# Swapping side chains on a minibinder for SsrA-binding protein

The target is bacterial SsrA-binding protein: MAAAGKTPKKGAKSADDGTKVIATNRRARREYEILDTVEAGLVLRGSEVKSLRDAKVQLAEGFGRIKNGEAWLHAVHISPWISTGLHDRIDPERIRKLLLNKHEIERLGARQDQEHLTLVPLSIYFKGGRAKVELGLARGRKDWDKRQAIAQRDADREARKAMSRRMSGKDAV

The starting design is a 73-residue minibinder: QDPPGRNVIDDPEEIREIVRSLRRVVKEENFTPEDFDIAFEEVREYLRGPNREEALELLRALRRELFPGDASQ

The predicted pose of the binder on its target:
């Protein structure tokens, strides 16, 4: 069974336009139902770009917020360059400006407000040498919701097996 | 034709809003001139249409406002 656990994480789609995936948010895919996605740019400091190239980023706690017609990325941790204490102190979870056009901001904001949805960062990558983030418009799942989904799948599988075993299954009822 | 929702910034009001938010971010997060230039290049990737050159001039003027000395300072 070693093959599945050793599957290298490769940016299989990075071959044509310089796209290189830096990090993905596995927790978000498990804990949210993703209803829509959009690509956004990021306003970063130079040291943050360097840290991203080394994949020193954590997306798990991140979320997006629309405020006053602008989009902001909260709680994404980009580790400082660790070689020395000589660099400027930068809050690793500082709020960062997202670059989206007005149409996308209005569309996402309206759905977020009406449906109580969360914007979550699903992945971060370099495209043409610039950092981009994939945002998901997401509905939360609780831990018991995950258990219910698993239990329902198991029940469906058992029901399908039972139907196959009956072969004809039709009673005169 | 072109995919709807492409992230392009070409409306004058959008451009003014970006300039305002960059001014705030640069001041609040203590961006260096190099940091600003990285942000400038990121914004430039999204500028299209007839207002592109005017937008670039607004961003250059913002740079001069925020960093009035030489780059060598």
């Amino acid at each position: 069974m070693a093959a599945a656990g050793k599957t290298p994480k490769k940016g299989a789609k990075s071959a044509d336009d310089g796209t290189k995936v830096i990090a993905t948010n596995r927790r978000a895919r498990r804990e949210y139902e993703i209803l829509d996605t959009v690509e956004a740019g990021l306003v970063l400091r130079g040291s943050e770009v360097k840290s991203l190239r080394d994949a020193k980023v954590q997306l798990a706690e991140g979320f997006g917020r629309i405020k006053n017609g602008e989009a902001w990325l909260h709680a994404v941790h980009i580790s400082p360059w660790i070689s020395t204490g000589l660099h400027d102190r930068i809050d690793p979870e500082r709020i960062r400006k997202l670059l989206l056009n007005k149409h996308e901001i209005e569309r996402l904001g309206a759905r977020q407000d009406q449906e109580h949805l969360t914007l979550v960062p699903l992945s971060i990558y370099f495209k043409g040498g610039r950092a981009k983030v994939e945002l998901g418009l997401a509905r939360g799942r609780k831990d018991w919701d995950k258990r219910q989904a698993i239990a329902q799948r198991d029940a469906d599988r058992e029901a399908r097996k039972a139907m196959s075993r009956r072969m004809s299954g039709k009673d005169a009822v | 034709q072109d995919p709807p929702g492409r992230n392009v910034i070409d409306d004058p009001e959008e451009i003014r809003e970006i300039v305002r938010s960059l001014r705030r971010v640069v001041k609040e997060e203590n961006f260096t001139p190099e940091d600003f230039d990285i942000a400038f290049e990121e914004v430039r990737e999204y500028l299209r249409g007839p207002n592109r050159e005017e937008a670039l001039e607004l961003l250059r003027a913002l740079r001069r406002e925020l960093f009035p000395g030489d780059a060598s300072q």

The site spans several target strands, which carry Gly41, Glu70, Trp72, Lys97, Leu99, Arg130 and Lys132. Target loops add Val43, Arg45, Arg94, Leu100 and Asn101, and helices add Gly46 and Lys102. Hydrophobic side chains thus sit among mostly positive charges.

Every structure here is predicted, and every verdict on binding is computed from those structures rather than measured. Each step modifies the incumbent, the best design so far.

## E17S/N30L

Binder Glu17, in helix 1, grazes target Glu70, while Asn30, in the binder loop after that helix, makes a backbone hydrogen bond to target Arg45. Does E17S/N30L strengthen the binder's hold on the target?

Yes, predicted binding strengthens, and this becomes the incumbent. Binder Ser17 lightly touches target Gly69 and Glu70, and Leu30 keeps the backbone bond while resting against target Arg89. Less repulsion between glutamates could explain the gain, as could the added packing; neither swap is tested alone.

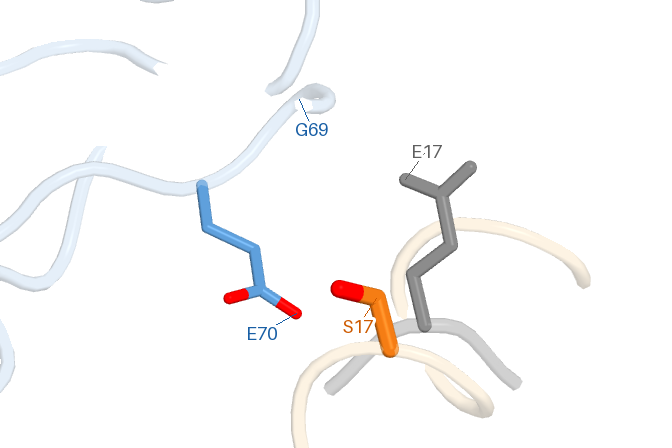
E17S beside target Gly69 and Glu70, with the old side chain gray, the new one orange and target residues blue. Each close-up shows one of several predicted models, with close polar atoms joined by dashes; the description keeps to bonds found in a majority of the models.

## I38K

Binder Ile38, in helix 2, brushes target Leu44, Gly46 and Val49. Does I38K improve binding, or is it a liability?

It is a severe predicted liability, and no reliable bound arrangement emerges. Lysine probably brings charge into a nonpolar spot on an already positive surface.

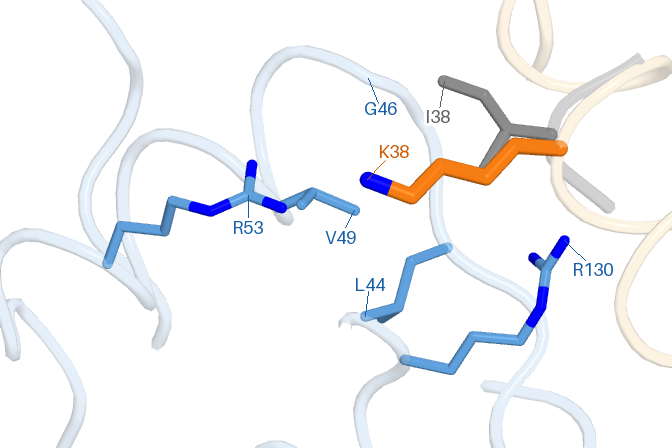
I38K laid onto the earlier pose, near target Leu44, Val49, Arg53 and Arg130.

## L30G/D35E

Binder Leu30 touches target Arg45 and Arg89. Asp35, in binder helix 2, forms a salt bridge with that same Arg45 and hydrogen-bonds to the target's Gly46 backbone. Were the binder to carry L30G/D35E, how would it fare?

It is predicted to fare far worse than the incumbent, with no dependable placement. Glycine may loosen the loop, or the longer glutamate may overshoot aspartate's partners.

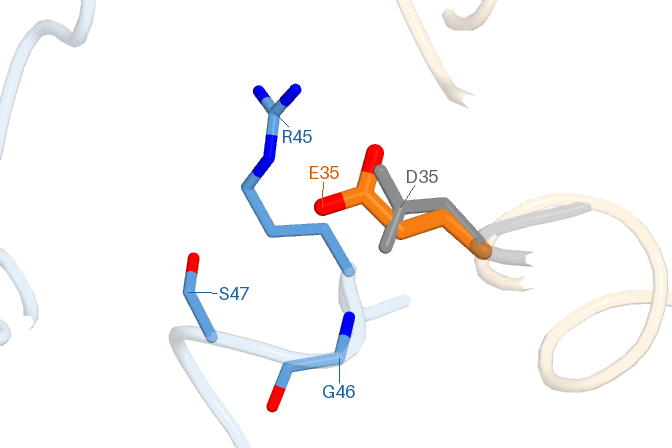
D35E laid onto the earlier pose, near target Arg45, Gly46 and Ser47.

## E29D/I38V

Binder Glu29, ending helix 1, lies against target Arg94 and makes a backbone hydrogen bond to target Arg45. Binder Ile38 skims target Leu44, Gly46 and Val49. Does E29D/I38V help or hurt?

It hurts predicted binding badly and leaves the complex uncertain. Both swaps preserve chemistry but remove a carbon, so reach may matter at either position.

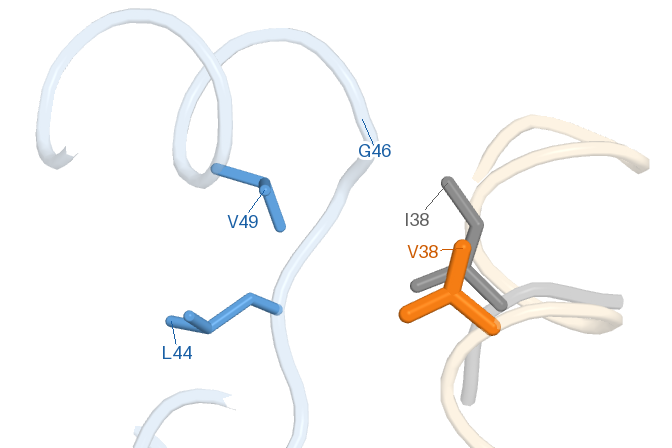
I38V laid onto the earlier pose, near target Leu44, Gly46 and Val49.

## N7F

Asn7, in the binder's opening loop, hydrogen-bonds to the backbone of target Asn101. Does N7F tighten the binder's grip?

No, modelled binding gets weaker. Phenylalanine only grazes Asn101, and its inability to replace the amide's hydrogen bond is the likely cost.

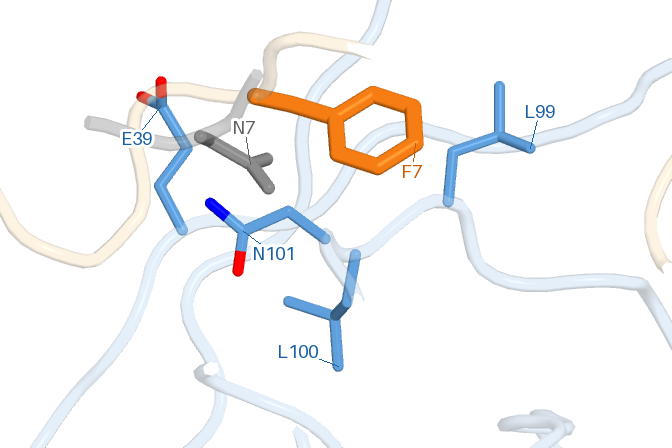
N7F beside target Glu39, Leu99, Leu100 and Asn101.

## R6F

Next door, binder Arg6 makes a backbone hydrogen bond to target Asn101. Is R6F an improvement or a liability?

Neither; it is predicted to be neutral, and the incumbent stays. The bond gives way to a faint contact with Asn101, suggesting that it contributes little.

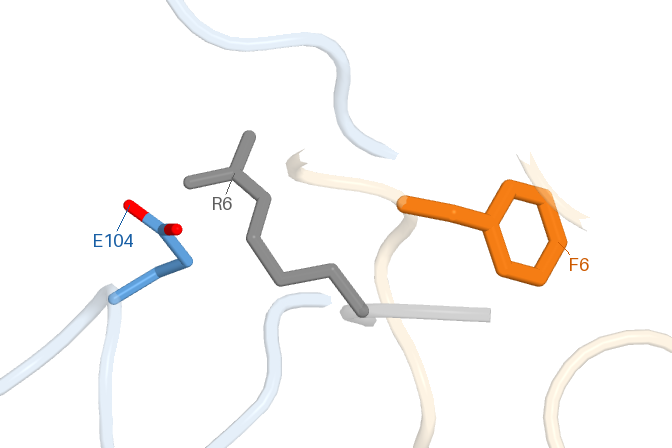
R6F beside target Glu104.

## R24I

Binder Arg24, in helix 1, forms a salt bridge with target Glu70. How would a binder carrying R24I compare with the incumbent?

It is expected to bind less well. Isoleucine finds no lasting partner, and binder Phe31 loses its packing against target Arg94. A positive charge appears useful opposite this acidic spot.

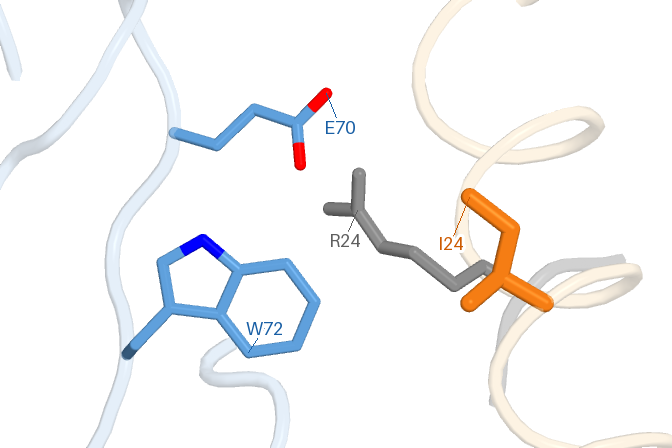
R24I beside target Glu70 and Trp72.

## V8P/E29Q

Val8, in the binder's opening loop, just reaches target Asn101, while binder Glu29 engages target Arg45 and Arg94. Does V8P/E29Q help or hurt?

It hurts greatly in the prediction, which yields no trustworthy complex. Proline restricts the backbone, and glutamine removes a negative charge near arginines; this step alone cannot separate those effects.

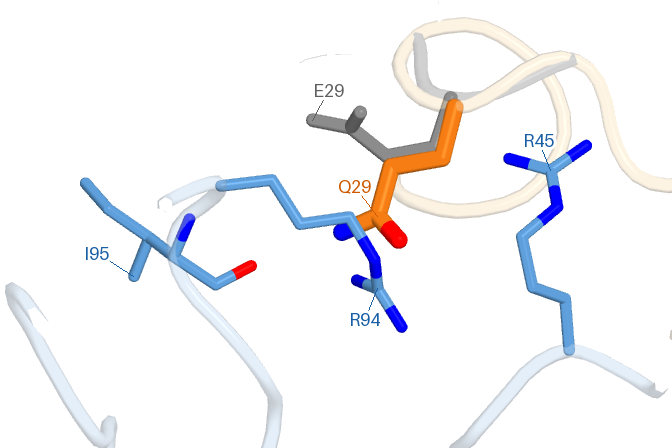
E29Q laid onto the earlier pose, near target Arg45, Arg94 and Ile95.

## P4R

Pro4, in the binder's opening loop, has no persistent target contact. Does P4R strengthen the binder's hold?

No, predicted binding gets far weaker, and the binder's placement becomes doubtful. The contacts do not explain this, though lost rigidity or added positive charge might.

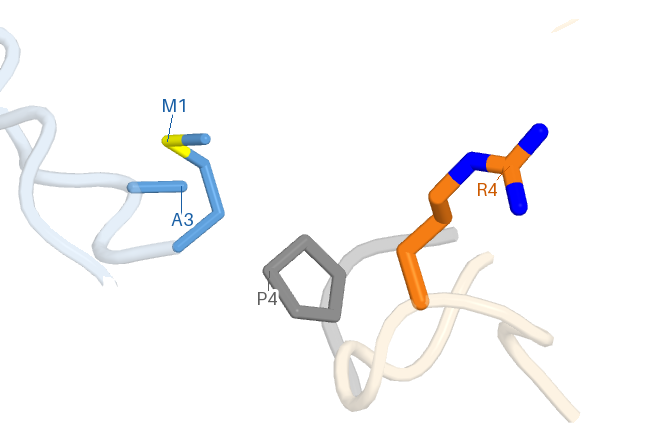
P4R laid onto the earlier pose, near target Met1 and Ala3.

## P3K

Its neighbour in the binder, Pro3, also lacks a regular partner on the target. Does P3K improve binding, or is it a liability?

Neither; computed binding is about the same, and the swap is not kept. Lysine finds no partner either, and binder Arg6 loses its backbone bond to target Asn101. Apparently this loop tolerates a basic residue in some places.

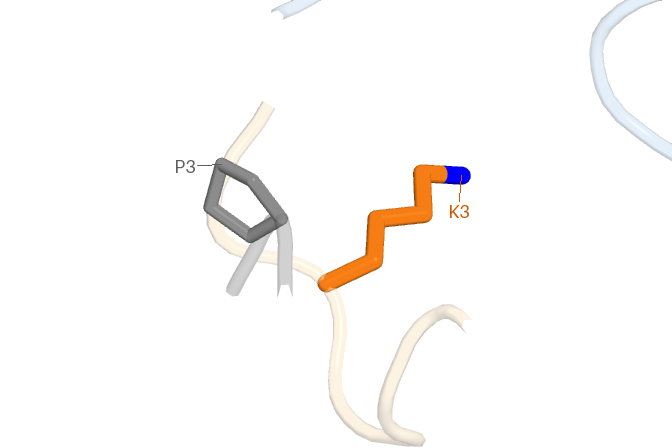
P3K with the old binder laid onto the new pose and no target residue close enough to draw.

## E29K

Binder Glu29 still packs against target Arg94 and makes its backbone bond to target Arg45. Were the binder to carry E29K, how would it fare?

Far worse than the incumbent, says the prediction, which cannot place it reliably. Repulsion from the arginines is plausible. The designs with aspartate or glutamine here also suffer, hinting that both length and charge matter, although each carries a second swap.

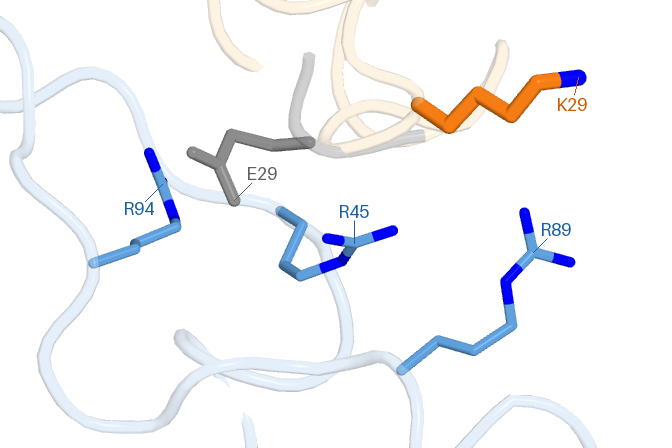
E29K laid onto the earlier pose, near target Arg45, Arg89 and Arg94.

## D11W/D35S

Asp11, in the binder's opening loop, brushes target Lys102, and binder Asp35 holds target Arg45 and the Gly46 backbone. Does D11W/D35S help or hurt?

It hurts modelled binding severely, leaving no convincing arrangement. Serine cannot form the salt bridge, but the bulky tryptophan may also be responsible. Both swaps remove negative charge facing a positive surface.

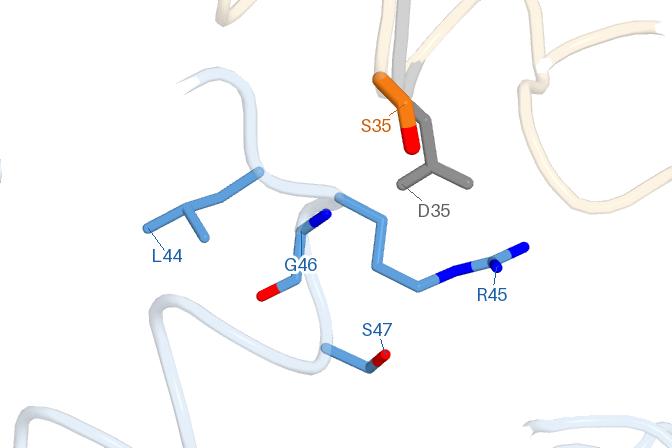
D35S laid onto the earlier pose, near target Leu44, Arg45, Gly46 and Ser47.

## E14Q

Binder Glu14, in helix 1, rests against target Asn101 and Lys102 and hydrogen-bonds to the latter's backbone. Does E14Q strengthen the binder's hold?

Yes, predicted binding strengthens, making this the new incumbent. Gln14 keeps those contacts and adds a bond to the backbone of target Leu100, probably because an amide can donate a hydrogen bond where a carboxylate only accepts.

Nearby, binder Asn7 gains a hydrogen bond to target Asn101, and binder Ile9 and Asp11 settle against target Leu100 and Lys102, respectively. These gains seem to outweigh the lost contacts of binder Arg6, Arg20 and Leu22 with target Asn101, Glu70 and Val43.

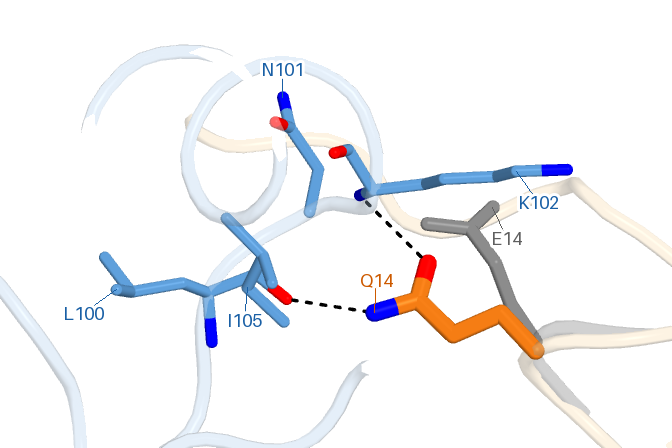
E14Q beside target Leu100, Asn101, Lys102 and Ile105.

## A39V/E45Q

In binder helix 2, Ala39 grazes target Val43, and Glu45 packs and pairs charges with target Arg130. Is A39V/E45Q an improvement or a liability?

Neither; the predicted effect is neutral, so the incumbent stays. Binder Val39 and Leu22 now pack against Val43, while Gln45 keeps touching Arg130 without the salt bridge. Binder Asn7 also loses a bond to target Asn101. Gains and losses may cancel, or each may be small.

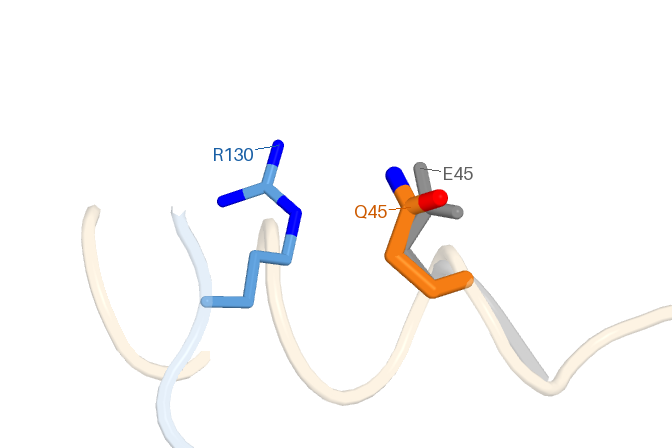
E45Q beside target Arg130.

## E45D

The incumbent thus retains Glu45 and its salt bridge to target Arg130. How would it fare with E45D?

It is expected to be on par, and the swap is not adopted. Aspartate bridges to both Arg130 and Lys132 of the target, but hydrogen bonds from binder Asn7 to target Asn101 and binder Ser21 to target Glu70 disappear, perhaps offsetting the gain.

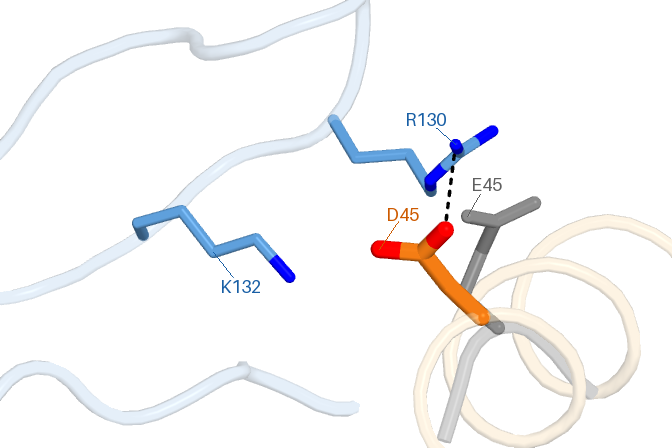
E45D beside target Arg130 and Lys132.

## I18W

Binder Ile18, in helix 1, leans on target Lys97. Does I18W help or hurt?

It hurts predicted binding sharply, and no credible complex results. The large ring probably cannot fit between the binder helix and the target strand.

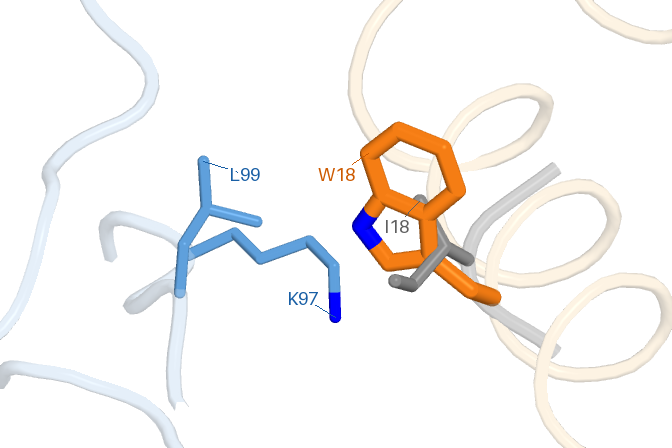
I18W laid onto the earlier pose, near target Lys97 and Leu99.

## E42Y

Binder Glu42, in helix 2, lies against target Leu99 and Arg130 and forms a salt bridge with target Lys132. Does E42Y tighten the grip?

No, computed binding stays roughly where it was, and the incumbent stands. Tyrosine packs against target Arg130 and Ala131 and hydrogen-bonds to the latter's backbone. That may compensate for losing the Lys132 bridge, a bond from binder Asn7 to target Asn101, and the polar links from binder Leu30 and Asp35 to target Arg45.

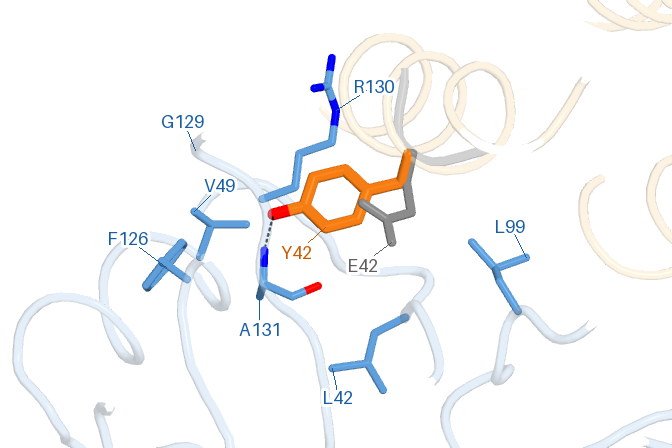
E42Y with the old binder laid onto the new pose, near target Leu99, Arg130 and Ala131.

## V8P/Q14E

Binder Val8 now makes a backbone hydrogen bond to target Asn101, and binder Gln14 bonds to the backbones of target Leu100 and Lys102. Does V8P/Q14E improve binding, or is it a liability?

It is a predicted liability. Pro8 only skims Asn101, Glu14 lacks the Leu100 bond, binder Asn7 loses its bonds to Asn101, and binder Asp11 stops packing against Lys102. Undoing E14Q could account for the decline, so proline's share is unclear. Because this design still docks with Pro8, the much larger loss with V8P/E29Q probably stems from E29Q.

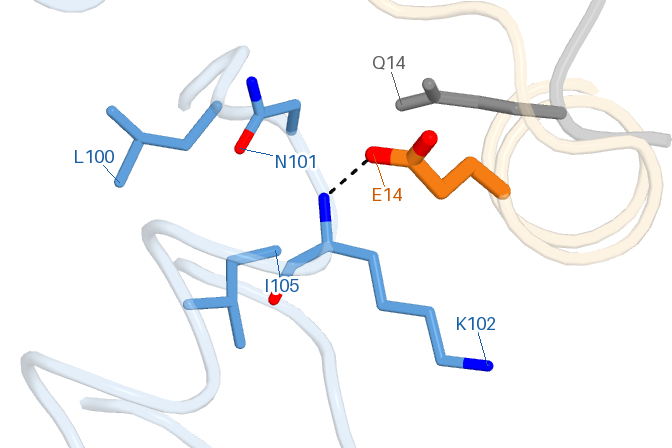
Q14E beside target Leu100, Asn101, Lys102 and Ile105.

## What this target wants from a binder

The best design carries E14Q/E17S/N30L: QDPPGRNVIDDPEQIRSIVRSLRRVVKEELFTPEDFDIAFEEVREYLRGPNREEALELLRALRRELFPGDASQ

It is predicted to bind far better than the start, with a confidently modelled interface.

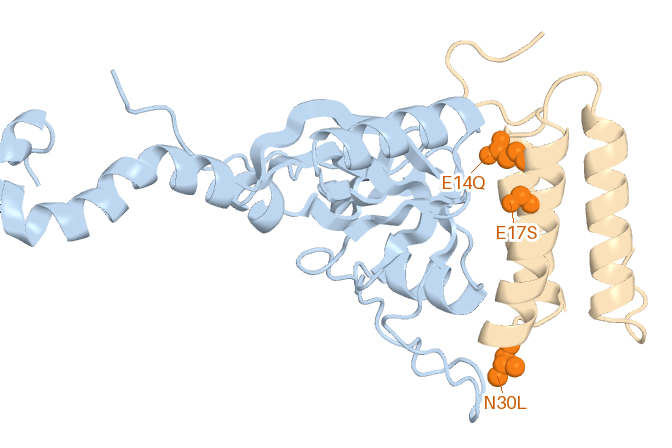
The final complex, with the target pale blue, the binder pale orange and the E14Q/E17S/N30L side chains as orange spheres.

The predictions favor amides at binder positions 7 and 14, where they hydrogen-bond to the target backbone from Leu100 to Lys102. They favor acids facing target Arg45 and Arg94: binder Glu29 most clearly, and Asp35 on the evidence of paired swaps. Opposite target Glu70, they favor binder Arg24. Binder Ser17 also hydrogen-bonds to Glu70 in the final model, though it shares its credit with Leu30.

Hydrophobic packing comes from binder Val25 on target Trp72, binder Phe31 on target Val43 and Leu44, and binder Val43 and Tyr46 on target Leu99, although no step tests these positions. Binder positions 42 and 45, facing target Arg130 and Lys132, accept the alternatives tried without a predicted gain.

On the binder, the predictions argue against lysine at 29 or 38, tryptophan's bulk at 18 and arginine in place of Pro4. Even residues with little or no target contact, such as binder Ile38 and Pro4, can be costly to replace.